# Design review: a nanobody against transcription elongation factor GreAB

The target was transcription elongation factor GreAB from a Syntrophomonadaceae bacterium.

Target sequence, possibly a single domain: MGKTKLSFPVLEKLQTHLACIEEEKCQLMDRIFPHISQERADFENELENYVDQLSRFIKSAKKSETQVDSVPFVVIGSEVTVLDLKRKKPLTFKLVGPCDDSKSGCISCMSPVGRSLVLRKVDEAVSVEVPAGLFQYRVQAINM

Starting nanobody, numbered sequentially rather than by an antibody scheme: EVQLVESGGGLVQAGGSLRLSCVASGIYFSYFRMAWYRQPPGNERDWVATIMGTSISYADSVKGRFTVSRDNAKNTLYLQMNSLEPEDTATYYCWDEEWLIWGQGTLVTVSS

Here is the predicted structure of the unmutated complex.
């Protein structure tokens, strides 16, 4: 993957987001999963992987004077457009974290749909298997 | 853990009204897109209405008779059903698109 160019405002937004997650990681874990469980361990691993990948991306990215609002993978706080592969309809939402205040038009990164999309790239397809059935989406666009 | 529990079903005569409730429980529930479906006896589950943000849409068969509303303070989605017909007889289910879950259903029987 070549170096990605990001505008200064987007880089600052990502750096602030990363710093917030790192600072509040333990409090977030305890609030979301107050008890020892496999679910807590799985979430902790996912969060550590997300922080690691986002940090590496920020360090490798080049500042651009040209406005570039897209990022190469889904991050918490981004607006994501997916294609529902079964219904063949697009769906657009803002992916939000546990600390975000806005709920309208948003999907939680804790939900099955939200978790499946974190770190996915444009054109990547995901499958979500739940008791209600199998649901499939393809990422079409990611905007900050 | 996220759960949906429907209630308010029962027996009603044609022309009558019922209000169904779907109570959502769980942390980080955002109410992104929720829907009512119904399953008539011996048939497949049919879409009734969807709420996404402030936007609400209805199946043609229920427009003007059914109204969806939401009380965020109570974590409850409502379906107000007026002018009920025998063809509305079904088990009614609440669906959440974010969490991809169904409620257990509540039975509505409309007698002629």
């Amino acid at each position: 993957m070549g170096k990605t160019k990001l505008s200064f405002p987007v880089l600052e937004k990502l750096q602030t987001h990363l710093a917030c997650i790192e600072e509040e990681k333990c409090q977030l874990m305890d609030r979301i999963f107050p008890h020892i469980s496999q679910e807590r361990a799985d979430f902790e691993n996912e969060l550590e992987n997300y922080v690691d990948q986002l940090s590496r991306f920020i360090k490798s990215a080049k500042k651009s004077e040209t406005q570039v609002d897209s990022v190469p993978f889904v991050v918490i706080g981004s607006e994501v457009t997916v294609l529902d592969l079964k219904r063949k309809k697009p769906l657009t939402f803002k992916l939000v974290g546990p600390c975000d205040d806005s709920k309208s038009g948003c999907i939680s990164c804790m939900s099955p749909v939200g978790r499946s999309l974190v770190l996915r790239k444009v054109d990547e397809a995901v499958s979500v298997e739940v008791p209600a059935g199998l649901f499939q989406y393809r990422v079409q666009a990611i905007n900050m | 853990e996220v759960q949906l529990v429907e209630s308010g079903g029962g027996l009603v005569q044609a022309g009558g009204s019922l209000r169904l409730s779907c109570v959502a429980s769980g942390i980080y529930f955002s109410y992104f897109r929720m829907a009512w479906y119904r399953q008539p006896p011996g048939n497949e589950r049919d879409w009734v209405a969807t709420i996404m943000g402030t936007s609400i849409s209805y199946a043609d068969s229920v427009k003007g008779r059914f109204t969806v509303s939401r009380d965020n303070a109570k974590n409850t989605l409502y379906l107000q059903m007026n002018s009920l017909e025998p063809e509305d007889t079904a088990t009614y289910y609440c669906w959440d698109e974010e969490w991809l879950i169904w409620g257990q259903g509540t039975l509505v029987t409309v007698s002629s």

Every structure and binding outcome here came from computation, not experiment.

## Y28N/W99L

The Y28N/W99L variant was predicted to be a large regression from the starting nanobody, which remained the working design. In CDR1, Y28 had rested against target I32, P98 and M110, while W99 in CDR3 had covered target M110, S111 and P112. The variant could not be placed reliably on the target. Shrinking both aromatic side chains probably removed too much nonpolar contact around target M110.

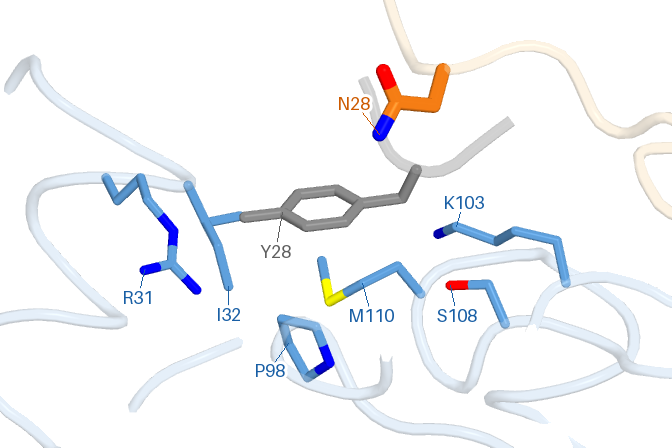
Y28N overlaid on the earlier pose near target I32, P98 and M110, with the old side chain gray, the new one orange and target residues blue. Dashes in these pictures mark polar contacts in a single prediction; the text counts only contacts that most of the models share.

## G53A/L100K

G53A/L100K yielded a binder expected to grip the target far less firmly than the working design, and it was dropped. G53 in CDR2 had only grazed target S104, but L100 in CDR3 had sat among target V113, V128, V130 and F135. No dependable pose emerged. Burying a charged lysine in that hydrophobic patch was the likelier problem, although the alanine was not tested separately.

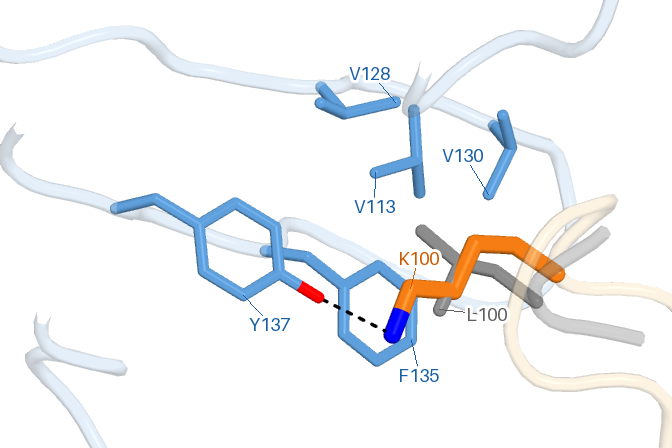
L100K beside target V113, V128, V130 and F135.

## S30T/W99G/L100F

The S30T/W99G/L100F form performed worse than the working design in the predictions and was not kept. S30 in CDR1 had hydrogen-bonded to the backbone of target C106, and W99 and L100 had covered adjacent hydrophobic surfaces. The new binding geometry was uncertain. Glycine removed the tryptophan ring entirely, while the branched threonine and larger phenylalanine may have fitted their sites less well.

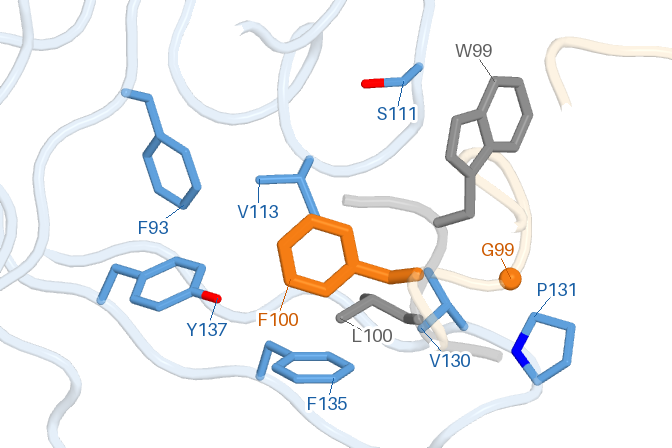
L100F and W99G with target S111, V113, V130 and F135.

## Y28F/W99Y

Introducing Y28F/W99Y left predicted affinity about the same, so the working design was unchanged. F28 kept the contacts with target I32, P98 and M110, suggesting that the tyrosine hydroxyl was dispensable. Y99 still lay against target S111 and P112 but lost M110. Elsewhere, binder Y31 gained a backbone-to-backbone hydrogen bond with target G105, and framework W102 lost its contact with target A132. These small gains and losses may have cancelled out.

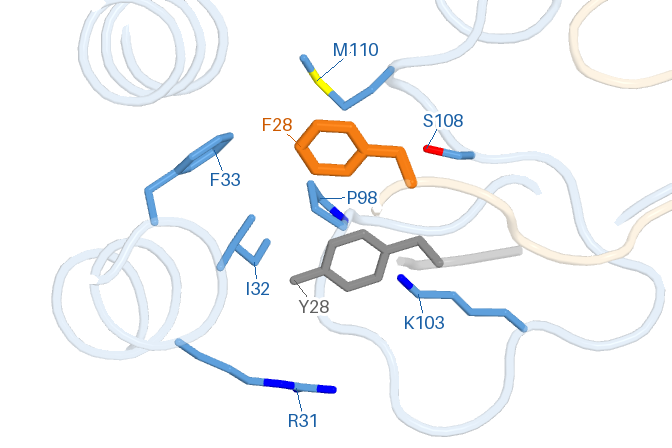
Y28F beside target I32, P98 and M110.

## R33T/W99Y/L100G

The R33T/W99Y/L100G variant was modelled as a far worse binder than the working design and was discarded. It had no trustworthy pose. R33 in CDR1 had merely brushed target L91, and tyrosine at 99 had already been tolerated alongside Y28F. That made L100G the leading suspect, since glycine offered no side chain to target V113, V128, V130 and F135 and could have loosened CDR3.

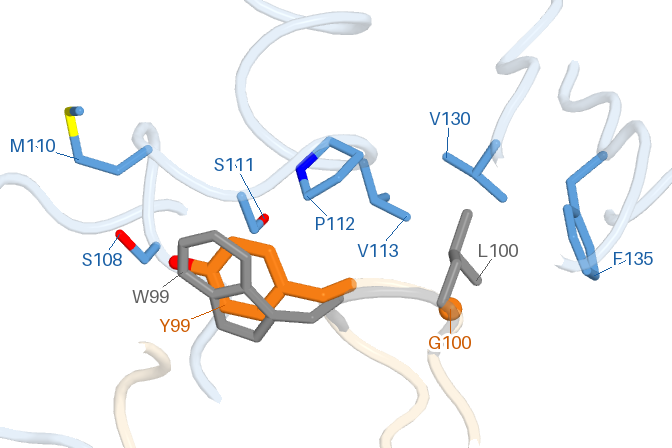
W99Y and L100G overlaid on the earlier pose near target M110, P112, V113 and F135.

## E98Y/W99I

E98Y/W99I was a large computed step back from the working design and was not adopted. E98 in CDR3 had lain against target I107 and S111 while hydrogen-bonding to the S108 backbone, next to where binder W99 covered target M110 through P112. The variant's placement was unresolved. A bulky tyrosine may have been unable to reproduce that bond, and isoleucine lacked the broad, flat face of tryptophan.

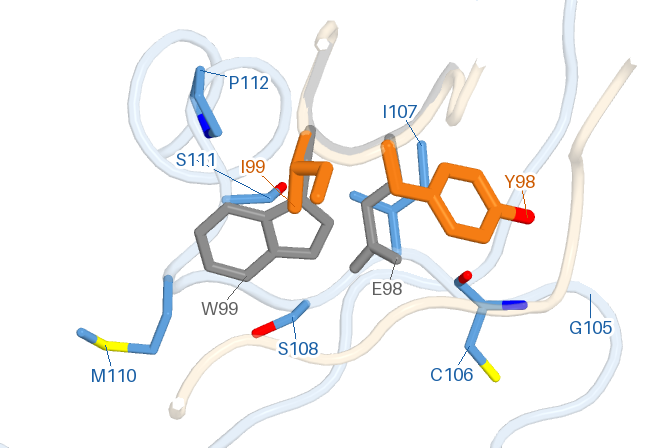
E98Y and W99I overlaid on the earlier pose near target I107, S108, M110, S111 and P112.

## S30N/Y31R

S30N/Y31R gave a binder predicted to hold the target less firmly than the working design, and it was set aside. S30 had bonded to the target C106 backbone, whereas its CDR1 neighbor Y31 had no consistent partner. With no reliable model of the new complex, the cause remained open. Asparagine may have been too long for a site where serine approached the target's main chain closely.

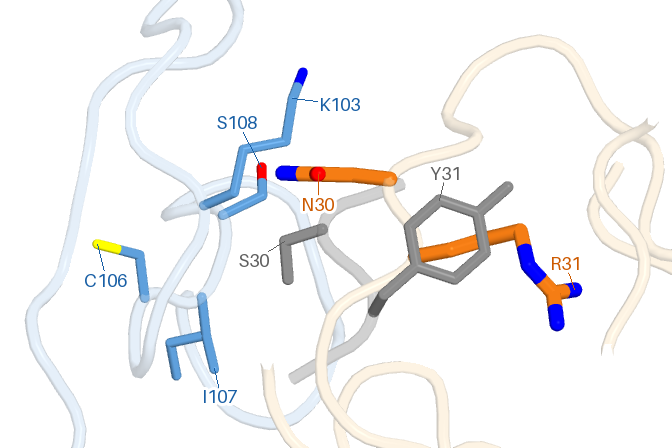
S30N and Y31R with target K103, C106, I107 and S108.

## Y28F/G53S

Against the target, the Y28F/G53S form was predicted to outperform the working design, and it took that design's place. F28 preserved the contacts with target I32, P98 and M110. S53 lightly touched target S104 and G105, where glycine had reached only S104, and the backbone hydrogen bond between binder Y31 and target G105 appeared again.

Y28F had given no net gain when paired with W99Y. The difference here could have come from adding the serine, retaining W99, or both.

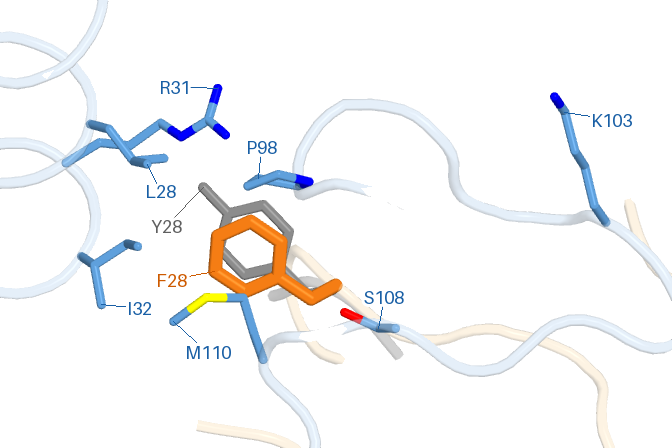
Y28F among target L28, I32, P98 and M110.

## S30N/E97D

Introducing S30N/E97D lowered predicted affinity, and the working design stayed as it was. In that design, S30 made glancing contacts with target V96, S102, K103, C106 and S108. E97 in CDR3 formed a salt bridge with target R87 while lying near the like-charged target D84. The variant could not be positioned with confidence. A second setback involving S30N suggested limited room there, though the shorter acid at 97 could also have contributed.

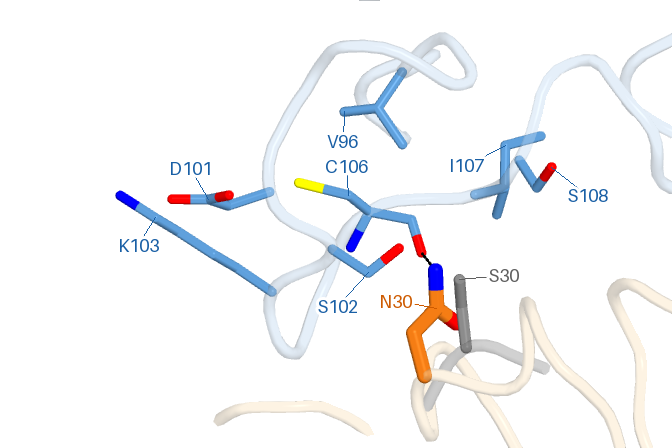
S30N with target V96, S102, K103, C106 and S108.

## S30F/S53D/L100Q

The S30F/S53D/L100Q variant was computed to be a far poorer binder than the working design and was rejected. No credible pose was found, and each mutation had a plausible cost. Phenylalanine added bulk where S30 had skimmed target S102 and C106. Aspartate introduced a charge where S53 had brushed target S104 and G105. Glutamine offered a polar amide to the target valines and F135 that had surrounded binder L100.

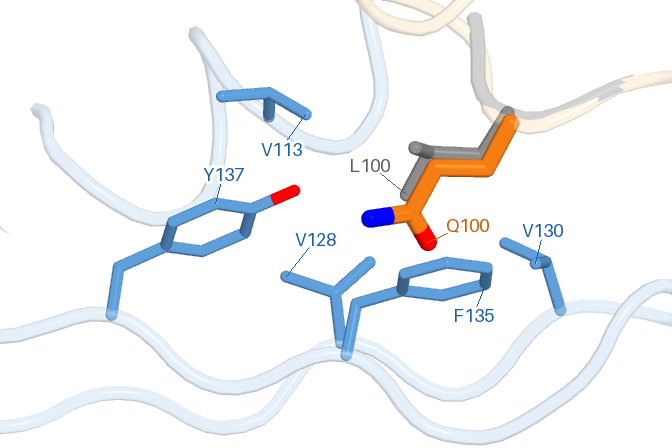
L100Q overlaid on the earlier pose near target V113, V128, V130 and F135.

## R33L/E97D

R33L/E97D was a predicted improvement on the working design, and both mutations were carried forward. Binder R33 had been close to target R87, an unfavorable pairing of positive charges. L33 removed that pairing and lightly contacted target L91. D97 retained the salt bridge with target R87 and, in this model, was no longer close to target D84.

Reduced charge repulsion was a reasonable explanation, although neither mutation was isolated. The result also made S30N the likelier cause of the earlier S30N/E97D setback.

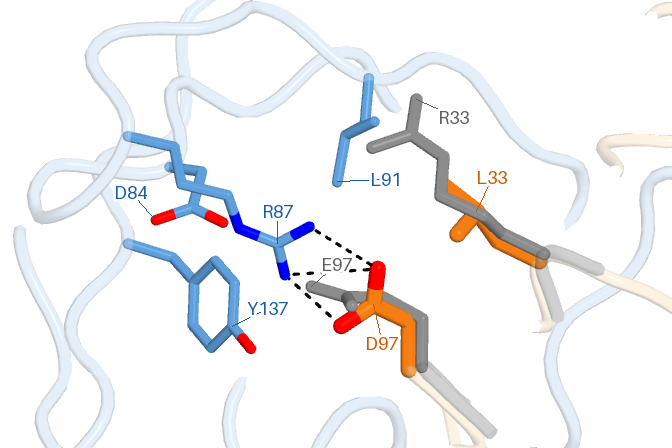
E97D and R33L beside target D84, R87, L91 and Y137.

## F28Y/L33K

F28Y/L33K produced a binder expected to grip far less firmly than the working design, and it was dropped. Y28 made no lasting contact where F28 had met target I32, P98 and M110. K33 grazed target L91 as leucine had, but binder F32 lost its contact with that residue.

Restoring a positive charge in the vicinity of target R87 may have disturbed CDR1. However, the starting nanobody had seated Y28 while carrying R33, so the chemistry did not fully explain the size of the loss.

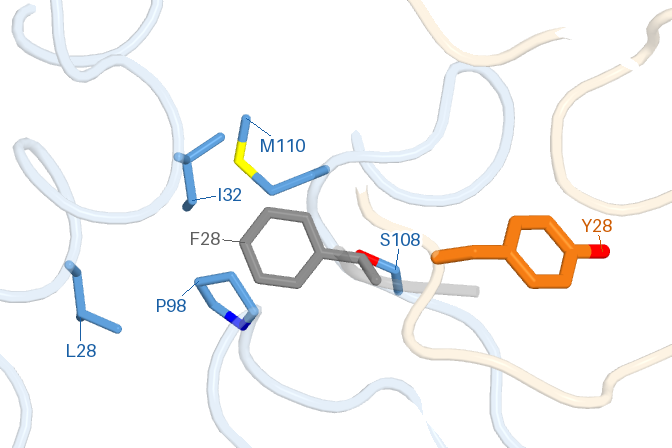
F28Y beside target L28, I32, P98 and M110.

## F28R/D97I

The F28R/D97I form fared far worse than the working design in the modelling and was not retained. Its pose was too uncertain to interpret. Arginine brought a charge to the nonpolar surface of target I32, P98 and M110, and isoleucine could not replace the salt bridge from binder D97 to target R87. Either mismatch could have been costly.

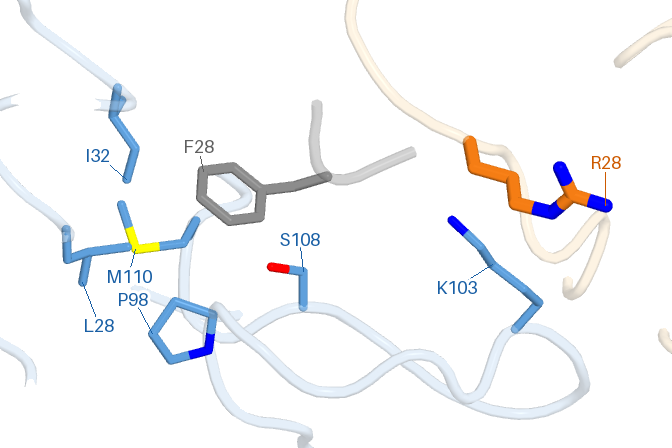
F28R overlaid on the earlier pose near target I32, P98 and M110.

## Y31F/M52E/S53R

Introducing Y31F/M52E/S53R raised predicted affinity, and this variant became the working design. In the preceding model, Y31 had shared a backbone hydrogen bond with target K103, S53 had bonded to target S104, and M52 had no steady partner. Afterwards, F31 skimmed target K103 through C106, R53 lay against target G105, and E52 just reached target K89. Binder S30 exchanged its bond to target C106 for contact with S102, and binder F32 lost target L91.

With several hydrogen bonds gone, the contacts did not clearly explain the gain. The longer arginine and a weak attraction between binder E52 and target K89 may have helped.

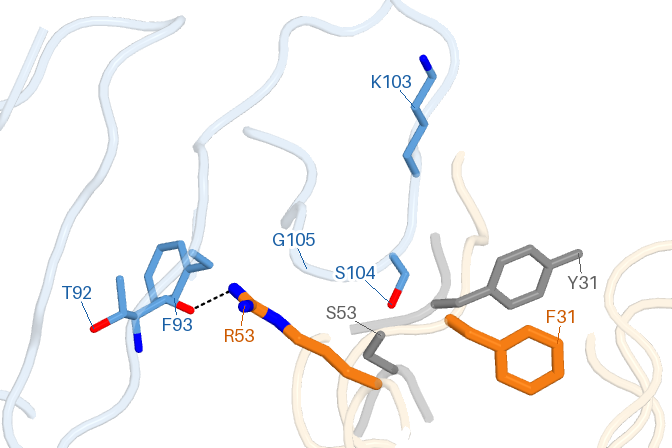
Y31F and S53R with target K103, S104 and G105.

## F31P/W95L

The F31P/W95L variant was predicted to be a far worse binder than the working design and was discarded. W95 in CDR3 had spanned target A132 and F135, but leucine reached only F135. P31 had no stable contact, binder F28 lost target P98, and binder S30 lost target S102. New contacts did not compensate: binder F32 met target S104, and binder W102 rested on target A132 and hydrogen-bonded to its backbone. Proline may have distorted CDR1 while the smaller leucine weakened the hold of CDR3.

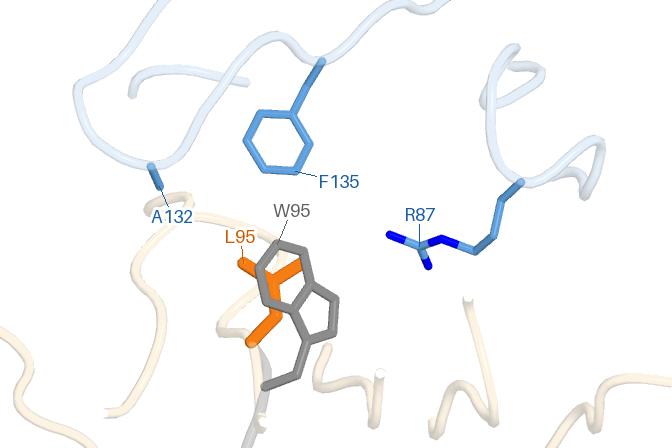
W95L beside target R87, A132 and F135.

## F31R/L33G/D97E

F31R/L33G/D97E was a large predicted regression, leaving the working design in place. Where F31 had made only light contact, R31 lay along target K103 and hydrogen-bonded to the backbones of target D100, S102 and G105. However, G33 gave up leucine's slight contacts with target K89 and L91, and binder S30 lost target S102. E97 lacked the salt bridge to target R87 and only brushed target L91 and V113.

Glutamate had formed that bridge in earlier designs, so its length alone was an unlikely cause. Removing the side chain at binder position 33 may have changed how it was supported.

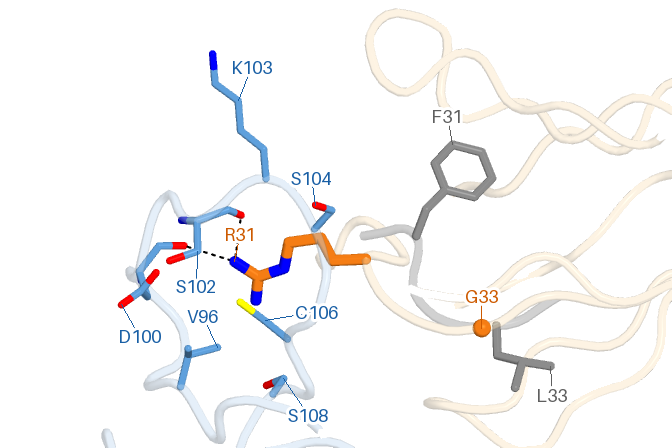
F31R and L33G with target D100, S102, K103 and S104.

## The resulting design and what the predictions favored

The best design carried Y28F/Y31F/R33L/M52E/G53R/E97D. It was predicted to bind far better than the starting nanobody, with moderate confidence in the modelled interface.

Final sequence: EVQLVESGGGLVQAGGSLRLSCVASGIFFSFFLMAWYRQPPGNERDWVATIERTSISYADSVKGRFTVSRDNAKNTLYLQMNSLEPEDTATYYCWDDEWLIWGQGTLVTVSS

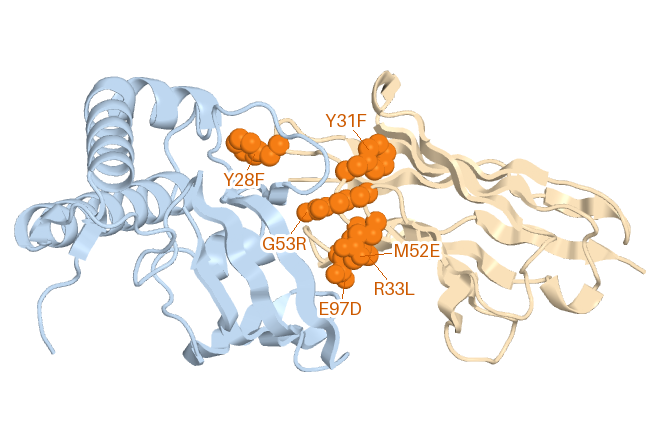
The whole final complex, with the target pale blue, the binder pale orange and side chains that differ from the start as orange spheres.

The predictions favored hydrophobic anchors in both CDR1 and CDR3. In CDR1, these were F28 against target I32, P98 and M110, and F32, which was never mutated, against target F93, G105 and I107. In CDR3, W95 covered target A132 and F135, W99 covered target M110 through P112, and L100 occupied the patch formed by target V113, V128, V130 and F135. Tyrosine was the only replacement at 99 to appear in a variant that held its ground.

Around those anchors, the favored binder had a small serine at 30, an acid at 97 facing target R87, and glutamate at 98 bonding to the target S108 backbone. Neutral leucine at 33 was favored together with aspartate at 97, and F31, E52 and R53 were supported only as a group.

Because mutations always came in combination, the cautions for individual positions were inferences. The predictions argued against nonaromatic residues at binder positions 28 and 99, extra bulk at 30, proline at 31, lysine or glycine at 33, a smaller side chain at 95, and loss of either acid at 97 or 98. They also consistently disfavored variants that put a charge, a polar amide or glycine in place of L100.